# Refining a minibinder against a phage gp6-like head-tail connector protein

The starting design was a 69-residue minibinder, built from an N-terminal loop and two helices. Its target was the phage gp6-like head-tail connector protein from Pseudoxanthomonas.

Target sequence: MITVVDLRAFVRVIGDDLDDQLVLALTAGRAEAAAYLGRTPDEEVTDEAMGTLYLARSHFDDADADRCRQVGRLLLFPFRVGSGVGGA

Starting design: SNSKYIAKNGAGLPPKERRRMKKLHRAAIKALKRLLKAVRAAGDSPELKELARQTEEAIDFHKEQLADT

A model of the two together, with the target as the first chain:
Amino acid sequence: MITVVDLRAFVRVIGDDLDDQLVLALTAGRAEAAAYLGRTPDEEVTDEAMGTLYLARSHFDDADADRCRQVGRLLLFPFRVGSGVGGA
Amino acid sequence: SNSKYIAKNGAGLPPKERRRMKKLHRAAIKALKRLLKAVRAAGDSPELKELARQTEEAIDFHKEQLADT
Repeated sequence: MITVVDLRAFVRVIGDDLDDQLVLALTAGRAEAAAYLGRTPDEEVTDEAMGTLYLARSHFDDADADRCRQVGRLLLFPFRVGSGVGGA
Repeated sequence: SNSKYIAKNGAGLPPKERRRMKKLHRAAIKALKRLLKAVRAAGDSPELKELARQTEEAIDFHKEQLADT
């Protein structure tokens, strides 16, 4: 299960002053992951969790947003409904 | 911009959060290595070569993040 603390650590933010922004980014990342997958990501599956974290980071970290979206989609791709690769 | 609240490495994080960060980067490397293997096994089309390149680049990014921790 992904938490705001996980995203904070992933983006290397110091302290909790930006947690409101991180909550919004995590919510957006989860929504984007679900749209990409065609279902709610299973955050107990490491690859889906990491893909979701990358999409969340893309909504927080402007400097690497495009790269984060690309990596997030790569991690999630095998789990897309209809992909025919290890998806749930 | 959030750049002034972001540590360039893990040194500024409390020890518990630094350990969590390392765990996340290692998990990402494992997941990306599995993807890279699958992409290479699928073939050598231009699309698959680009996916492999992007996957290698992402693996390198996480290795750099770990080295900075």

Every structure and binding outcome here was predicted by computer, and none was measured. Target residues are always labeled as such, and all others belong to the binder.

The loop lay along the target, with Tyr5 and Ala7 forming backbone hydrogen bonds to target Ile14 and Arg12. On the first helix, Met21, Leu24, Leu32 and Leu35 supplied nonpolar packing, while Glu17, Arg20 and Arg34 formed salt bridges with target Arg8, Asp6 and Asp47, respectively. On the second helix, Phe61 rested against target Arg57, and His62 hydrogen-bonded to target Tyr54.

## Round 1: Leu13 to Lys and Phe61 to Ile

Mutating Leu13 to Lys and Phe61 to Ile was expected to lower affinity for the target. Leu13, in the loop, had grazed target Val13, and Phe61 had lain against target Arg57. The variant could not be placed reliably, so its contacts were unknown. Either the added charge or the loss of an aromatic ring beside arginine may have been responsible.

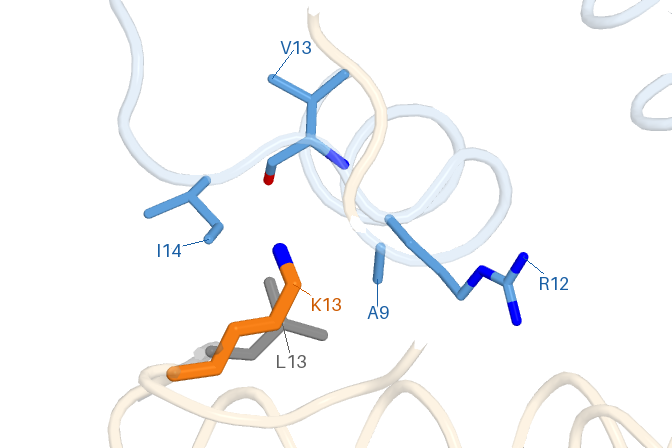
Leu13 to Lys, with the old side chain in gray, the new one in orange, and target Ala9, Arg12, Val13 and Ile14 in blue. In every panel, a dashed line is a polar contact in that particular model; the discussion ignores those that don't recur across predictions.

## Round 2: Arg20 to Trp and Leu24 to Arg

When Arg20 to Trp and Leu24 to Arg were modeled, the complex was destabilized, and no dependable arrangement emerged. Tryptophan could not reproduce the salt bridge to target Asp6, and arginine put a charge where leucine had nestled among target Ala9, Phe10 and Met50. Either change to the first helix could have done the harm.

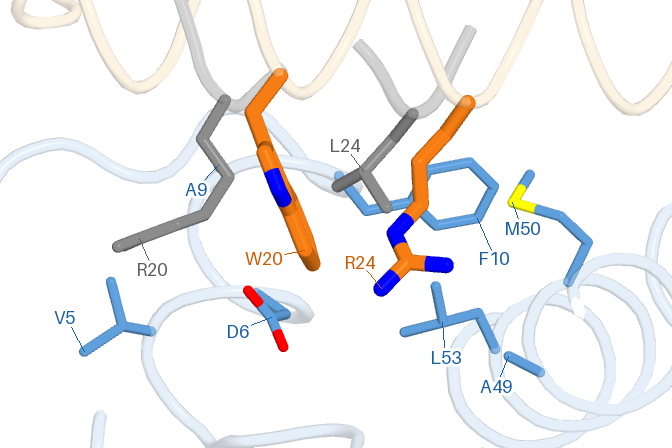
Arg20 to Trp and Leu24 to Arg, with target Asp6, Ala9, Phe10 and Met50.

## Round 3: Ala58 to Lys

Modeling suggested that, upon mutation of Ala58 to Lys, the binder lost affinity. This second-helix alanine had only brushed target Val71, and the variant's position on the target was uncertain. A long, charged side chain probably fitted poorly beside that nonpolar neighbor.

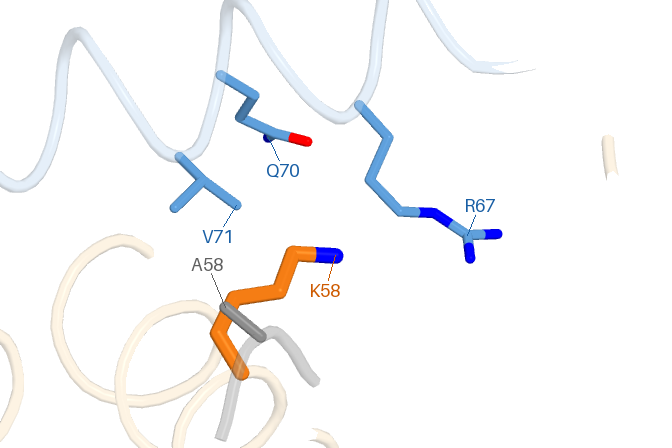
Ala58 to Lys, near target Arg67, Gln70 and Val71.

## Round 4: Arg20 to Gln

The model estimated that Arg20 to Gln left binding about the same. Glutamine replaced the salt bridge to target Asp6 with a hydrogen bond and stayed against target Ala9, though it no longer packed against target Val5. A neutral polar partner for the aspartate apparently sufficed. With no clear gain, the starting design was retained.

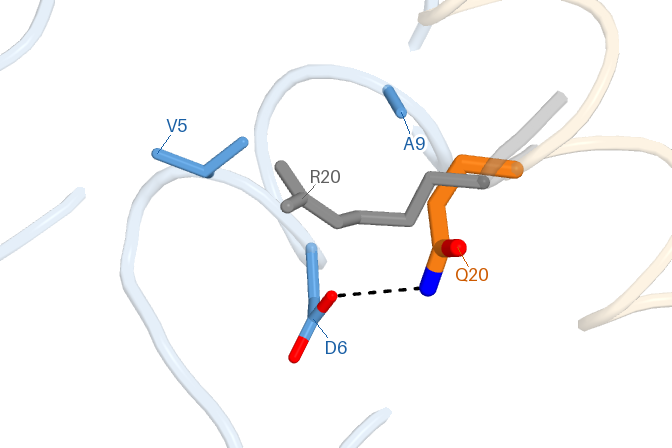
Arg20 to Gln, beside target Val5, Asp6 and Ala9.

## Round 5: His25 to Leu

Engineered into the starting design, His25 to Leu tightened predicted binding and was carried forward. On the first helix, histidine had lightly touched target Phe10 and Arg12, and leucine only skimmed target Phe10.

Elsewhere, Met21 gained packing with target Phe10 and Leu35 with target Pro78, while Asn2, Ala7 and His62 lost theirs with target Phe60, Ile14 and Phe10, respectively. A nonpolar side chain near the target's phenyl ring may have helped the helix settle.

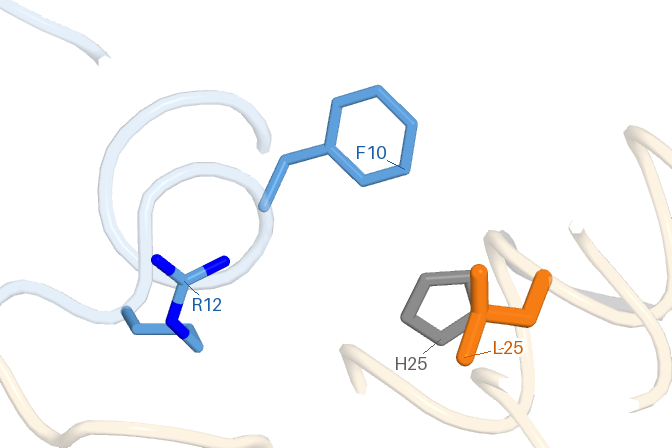
His25 to Leu, with target Phe10 and Arg12.

## Round 6: Ala28 to Met and Leu32 to Trp

In the variant with Ala28 to Met and Leu32 to Trp, predicted binding was weaker than in the best design so far. Methionine kept alanine's contact with target Tyr54 and added target Phe10 and Met50. Tryptophan extended leucine's reach from target Leu75 to target Val71 and Leu74. The wider contacts did not explain the loss, although the bulk may have crowded the first helix.

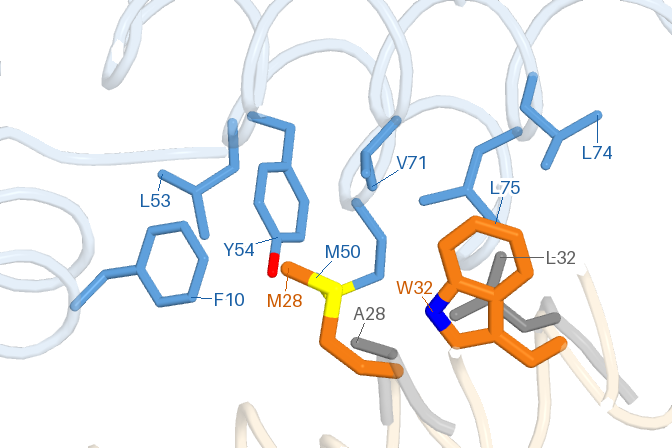
Ala28 to Met and Leu32 to Trp, among target Phe10, Met50, Tyr54, Val71, Leu74 and Leu75.

## Round 7: Asn2 to Pro and Met21 to Ile

Together, Asn2 to Pro and Met21 to Ile were expected to lower affinity. Proline scarcely reached target Leu18, where asparagine had packed, and isoleucine exchanged methionine's contact with target Phe10 for target Ala9 and Arg12. Ala7 regained target Ile14 but lost a backbone hydrogen bond to target Arg12, which may have loosened the loop.

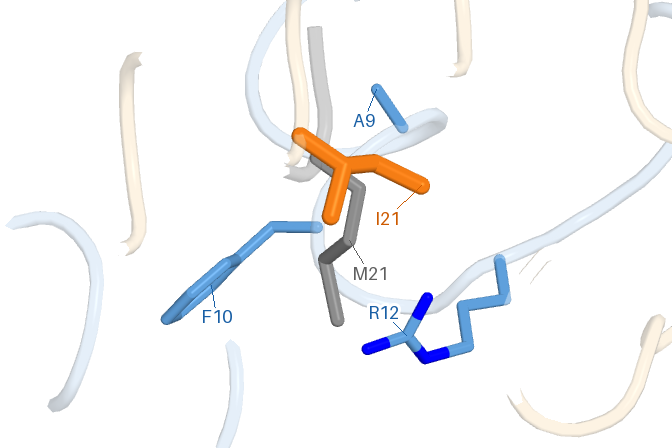
Met21 to Ile, beside target Ala9, Phe10 and Arg12.

## Round 8: Leu32 to Phe and Gln54 to Phe

With Leu32 to Phe and Gln54 to Phe, the modeled complex was destabilized. Phe32 kept target Leu75 and added target Val71. On the second helix, Phe54 pressed against target Gln70 and Leu74, which glutamine had hardly touched. The contacts offered no clear cause, but as in round 6, larger side chains on this patch brought no benefit.

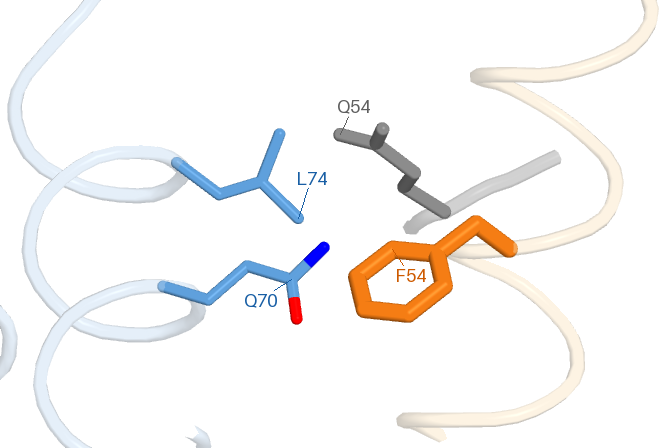
Gln54 to Phe, with target Gln70 and Leu74.

## Round 9: Lys8 to Ile and Ala31 to Tyr

Modeling suggested that, with Lys8 to Ile and Ala31 to Tyr, the binder lost a great deal of affinity. Lys8 had grazed target Arg12 from the loop, while Ala31 had sat against target Asp47 from the first helix. No trustworthy complex was obtained. Tyrosine may have been too large for the alanine's space, though the loop mutation could also have contributed.

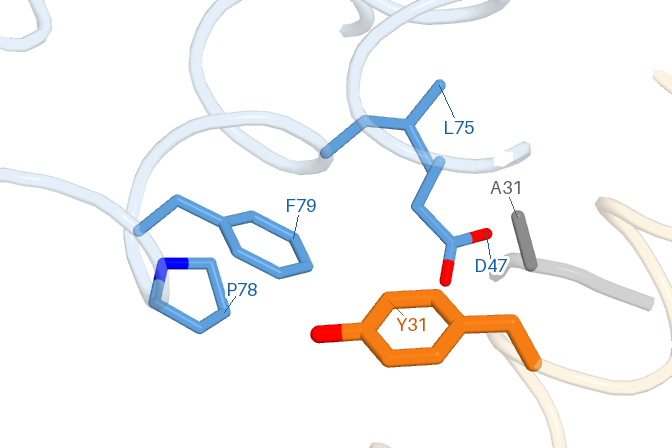
Ala31 to Tyr, near target Asp47, Leu75, Pro78 and Phe79.

## Round 10: Asn2 to Gln and Ala31 to Val

The model estimated that Asn2 to Gln with Ala31 to Val greatly diminished binding. The original residues had packed against target Leu18 and Asp47, respectively, and the new contacts could not be established. Valine branches close to the backbone and favors helices less than alanine does, so even this modest enlargement may have been disruptive. It was not tested alone.

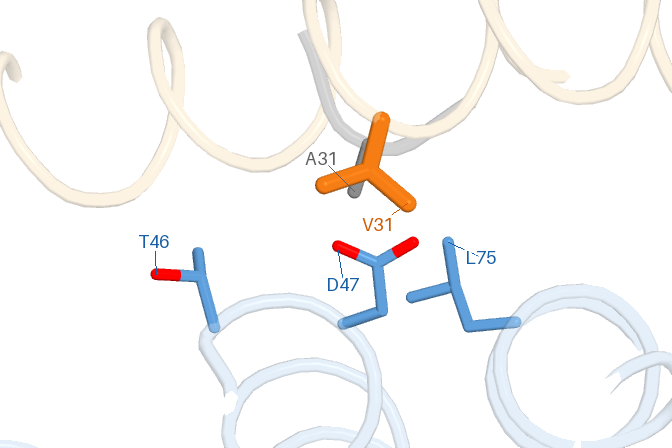
Ala31 to Val, beside target Thr46, Asp47 and Leu75.

## Round 11: Met21 to Ile and His62 to Arg

Introduced into the best design so far, Met21 to Ile and His62 to Arg sharply loosened predicted binding. Met21 had contacted target Phe10, while His62 had hydrogen-bonded to target Tyr54 and leaned on target Val71. The variant found no convincing placement. Arginine may have been too long, or too highly charged, for the histidine's site.

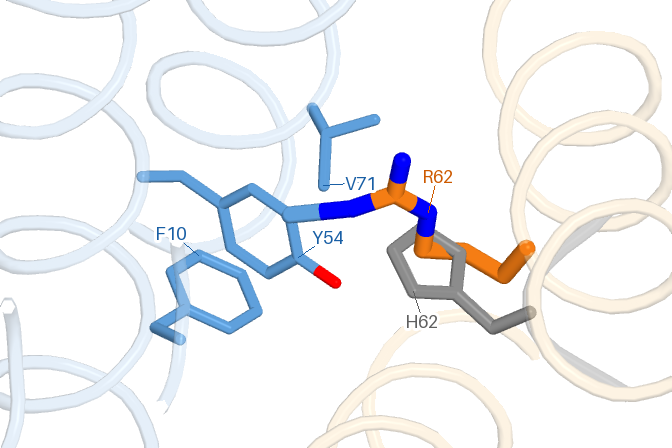
His62 to Arg, with target Phe10, Tyr54 and Val71.

## Round 12: Gly10 to Tyr and Ala31 to Lys

In the variant with Gly10 to Tyr and Ala31 to Lys, computed binding was far weaker than in the best design so far. Lysine might have paired with target Asp47, yet no reliable arrangement appeared. Crowding at position 31 would fit all three substitutions there, although replacing the flexible loop glycine near target Arg12 could also have been costly.

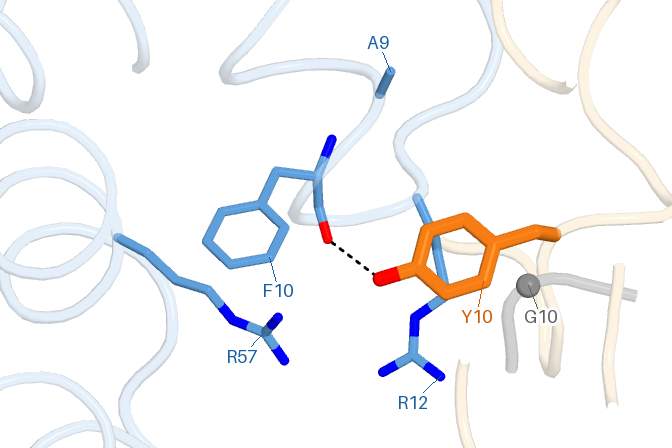
Gly10 to Tyr, near target Ala9, Phe10, Arg12 and Arg57.

## Round 13: Glu17 to Leu

Glu17 to Leu was expected to lower affinity. In the best design so far, this first-helix glutamate only brushed target Ala9. Leucine packed against target Arg8 and Ala9, and Ala7 and Met21 also gained contacts, so packing did not account for the decline. Losing a negative charge near target Arg8 was one possible cause.

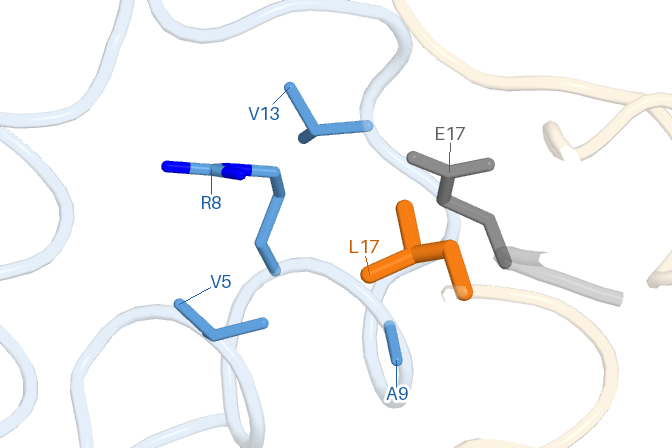
Glu17 to Leu, with target Val5, Arg8, Ala9 and Val13.

## Round 14: Tyr5 to Ile and Ala28 to Gln

When Tyr5 to Ile and Ala28 to Gln were modeled, the complex was strongly destabilized, and its geometry became uncertain. Tyr5 had paired its backbone with target Ile14 and packed against target Asp17 and Leu18, while Ala28 had met target Tyr54. Isoleucine may have disturbed the loop, or glutamine may have been too large and polar for the alanine's place.

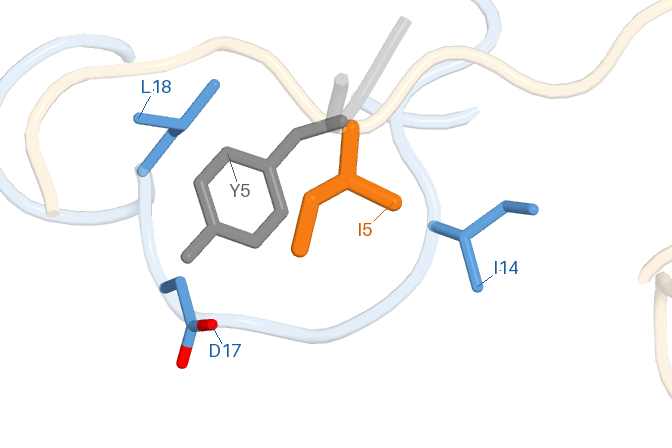
Tyr5 to Ile, beside target Ile14, Asp17 and Leu18.

## Round 15: Met21 to Ile

Modeling suggested that Met21 to Ile alone cost the binder affinity. The side chain left target Phe10 for target Ala9, and Ala7 again lost a backbone hydrogen bond to target Arg12. Leu24 and Ala27 also lost packing with target Leu53 and Met50. Flexible methionine seemed to fit where branched isoleucine could not, which may partly explain rounds 7 and 11.

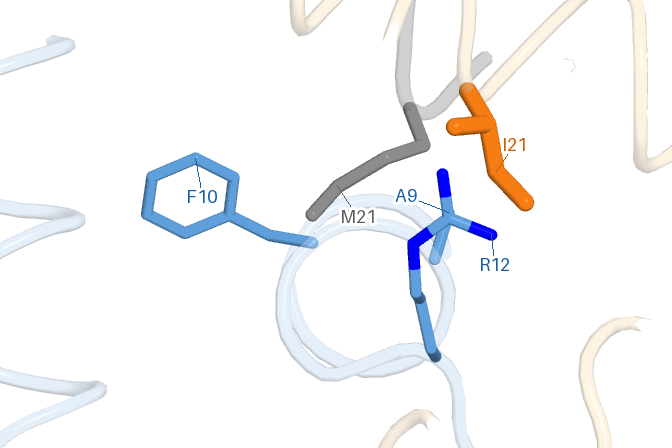
Met21 to Ile, with target Ala9, Phe10 and Arg12.

## Round 16: Arg34 to Ser

The model estimated that Arg34 to Ser severely diminished binding. Arginine had formed a salt bridge with target Asp47, whereas the short, neutral serine made no lasting contact with the target. Because the mutation came alone, it pointed to this charge pair as an important anchor for the first helix.

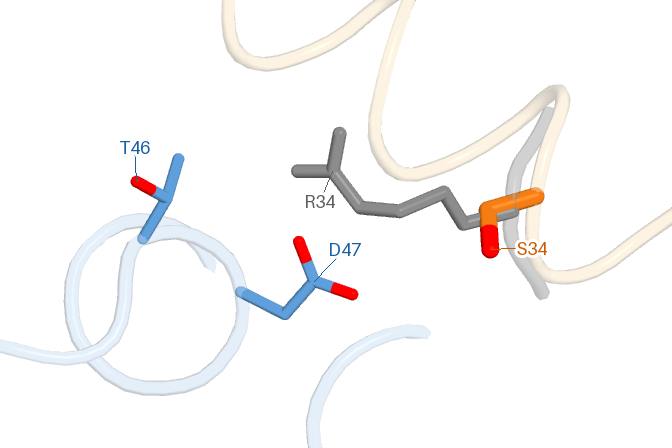
Arg34 to Ser, near target Thr46 and Asp47.

## Round 17: Asn9 to Gln

Built into the best design so far, Asn9 to Gln roughly preserved predicted binding and was not kept. Both amides only skimmed target Arg12 from the loop, so the extra length seemed to matter little. Ala7 regained packing with target Ile14, without evident benefit.

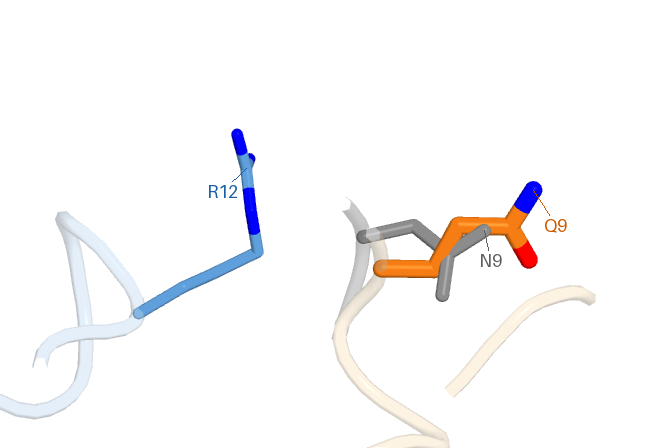
Asn9 to Gln, beside target Arg12.

## Round 18: Val39 to Ala and Gln65 to Leu

In the variant with Val39 to Ala and Gln65 to Leu, predicted binding was stronger than in the best design so far, and both mutations were carried forward. Direct contacts did not explain the gain: position 39 grazed target Val85 before and after, and neither residue at position 65 held a steady target contact. Alanine and leucine both favor helices and may have steadied the binder, but their effects were not separated.

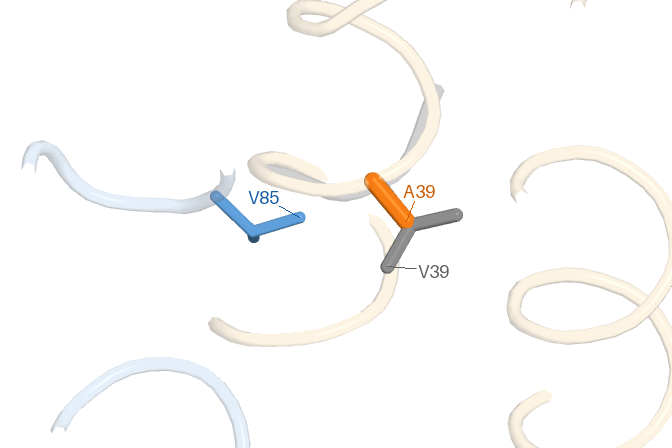
Val39 to Ala, with target Val85.

## Round 19: His62 to Ser

His62 to Ser was expected to raise affinity greatly, and it was kept. Serine preserved the hydrogen bond to target Tyr54 while giving up histidine's packing against target Tyr54 and Val71.

The binder also shifted on the target. Ile6 gained packing with target Phe60 and Asp61, and Ala7 with target Arg12. Asn2 left target Leu18, Arg20 left target Val5, and Tyr5 lost its backbone bond to target Ile14. A smaller hydrogen-bonding residue may have allowed better seating, consistent with the poor outcome of the arginine-containing variant in round 11.

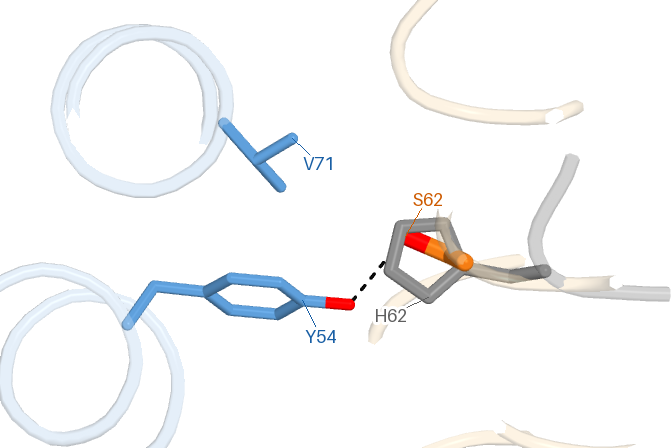
His62 to Ser, beside target Tyr54 and Val71.

## The final design

The best design overall combined His25 to Leu, Val39 to Ala, His62 to Ser and Gln65 to Leu. It was predicted to bind far better than the starting design, with a confidently modeled interface.

Final design: SNSKYIAKNGAGLPPKERRRMKKLLRAAIKALKRLLKAARAAGDSPELKELARQTEEAIDFSKELLADT

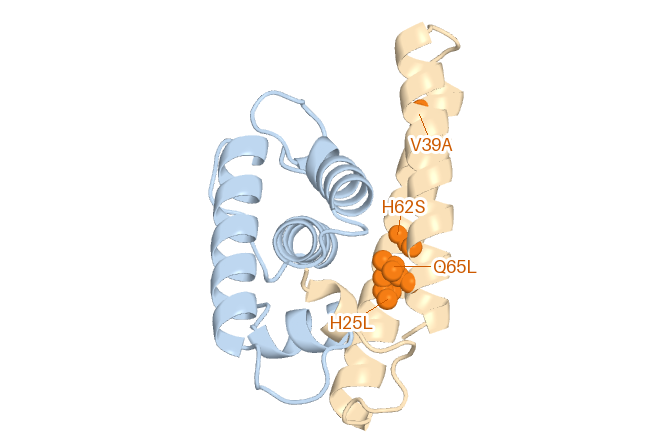
The whole final complex, with the target in pale blue, the binder in pale orange and the side chains that differ from the start as orange spheres.

## What this target wants from a binder

The predictions favored a nonpolar helical face over target Phe10, Met50, Tyr54, Val71, Leu74 and Leu75. In the final complex, Met21, Leu24, Leu25, Ala28, Leu32 and Leu35 supplied it from the first helix, joined by Ala58, Phe61 and Leu65 from the second. Single mutations supported methionine over isoleucine at position 21 and leucine over histidine at position 25.

Around that face, they favored Arg34 paired with target Asp47, a small hydrogen-bonding residue at position 62 for target Tyr54, and either arginine or glutamine at position 20 for target Asp6. The loop held target Arg12 through Ile6 and the backbone of Ala7.

The predictions disfavored serine at position 34, lysine at position 58 and leucine at position 17. Larger residues at positions 28, 31 and 32 also fared poorly, although that evidence came entirely from paired mutations. Overall, they favored compact side chains and well-placed polar partners over added bulk, even when that bulk touched more of the target.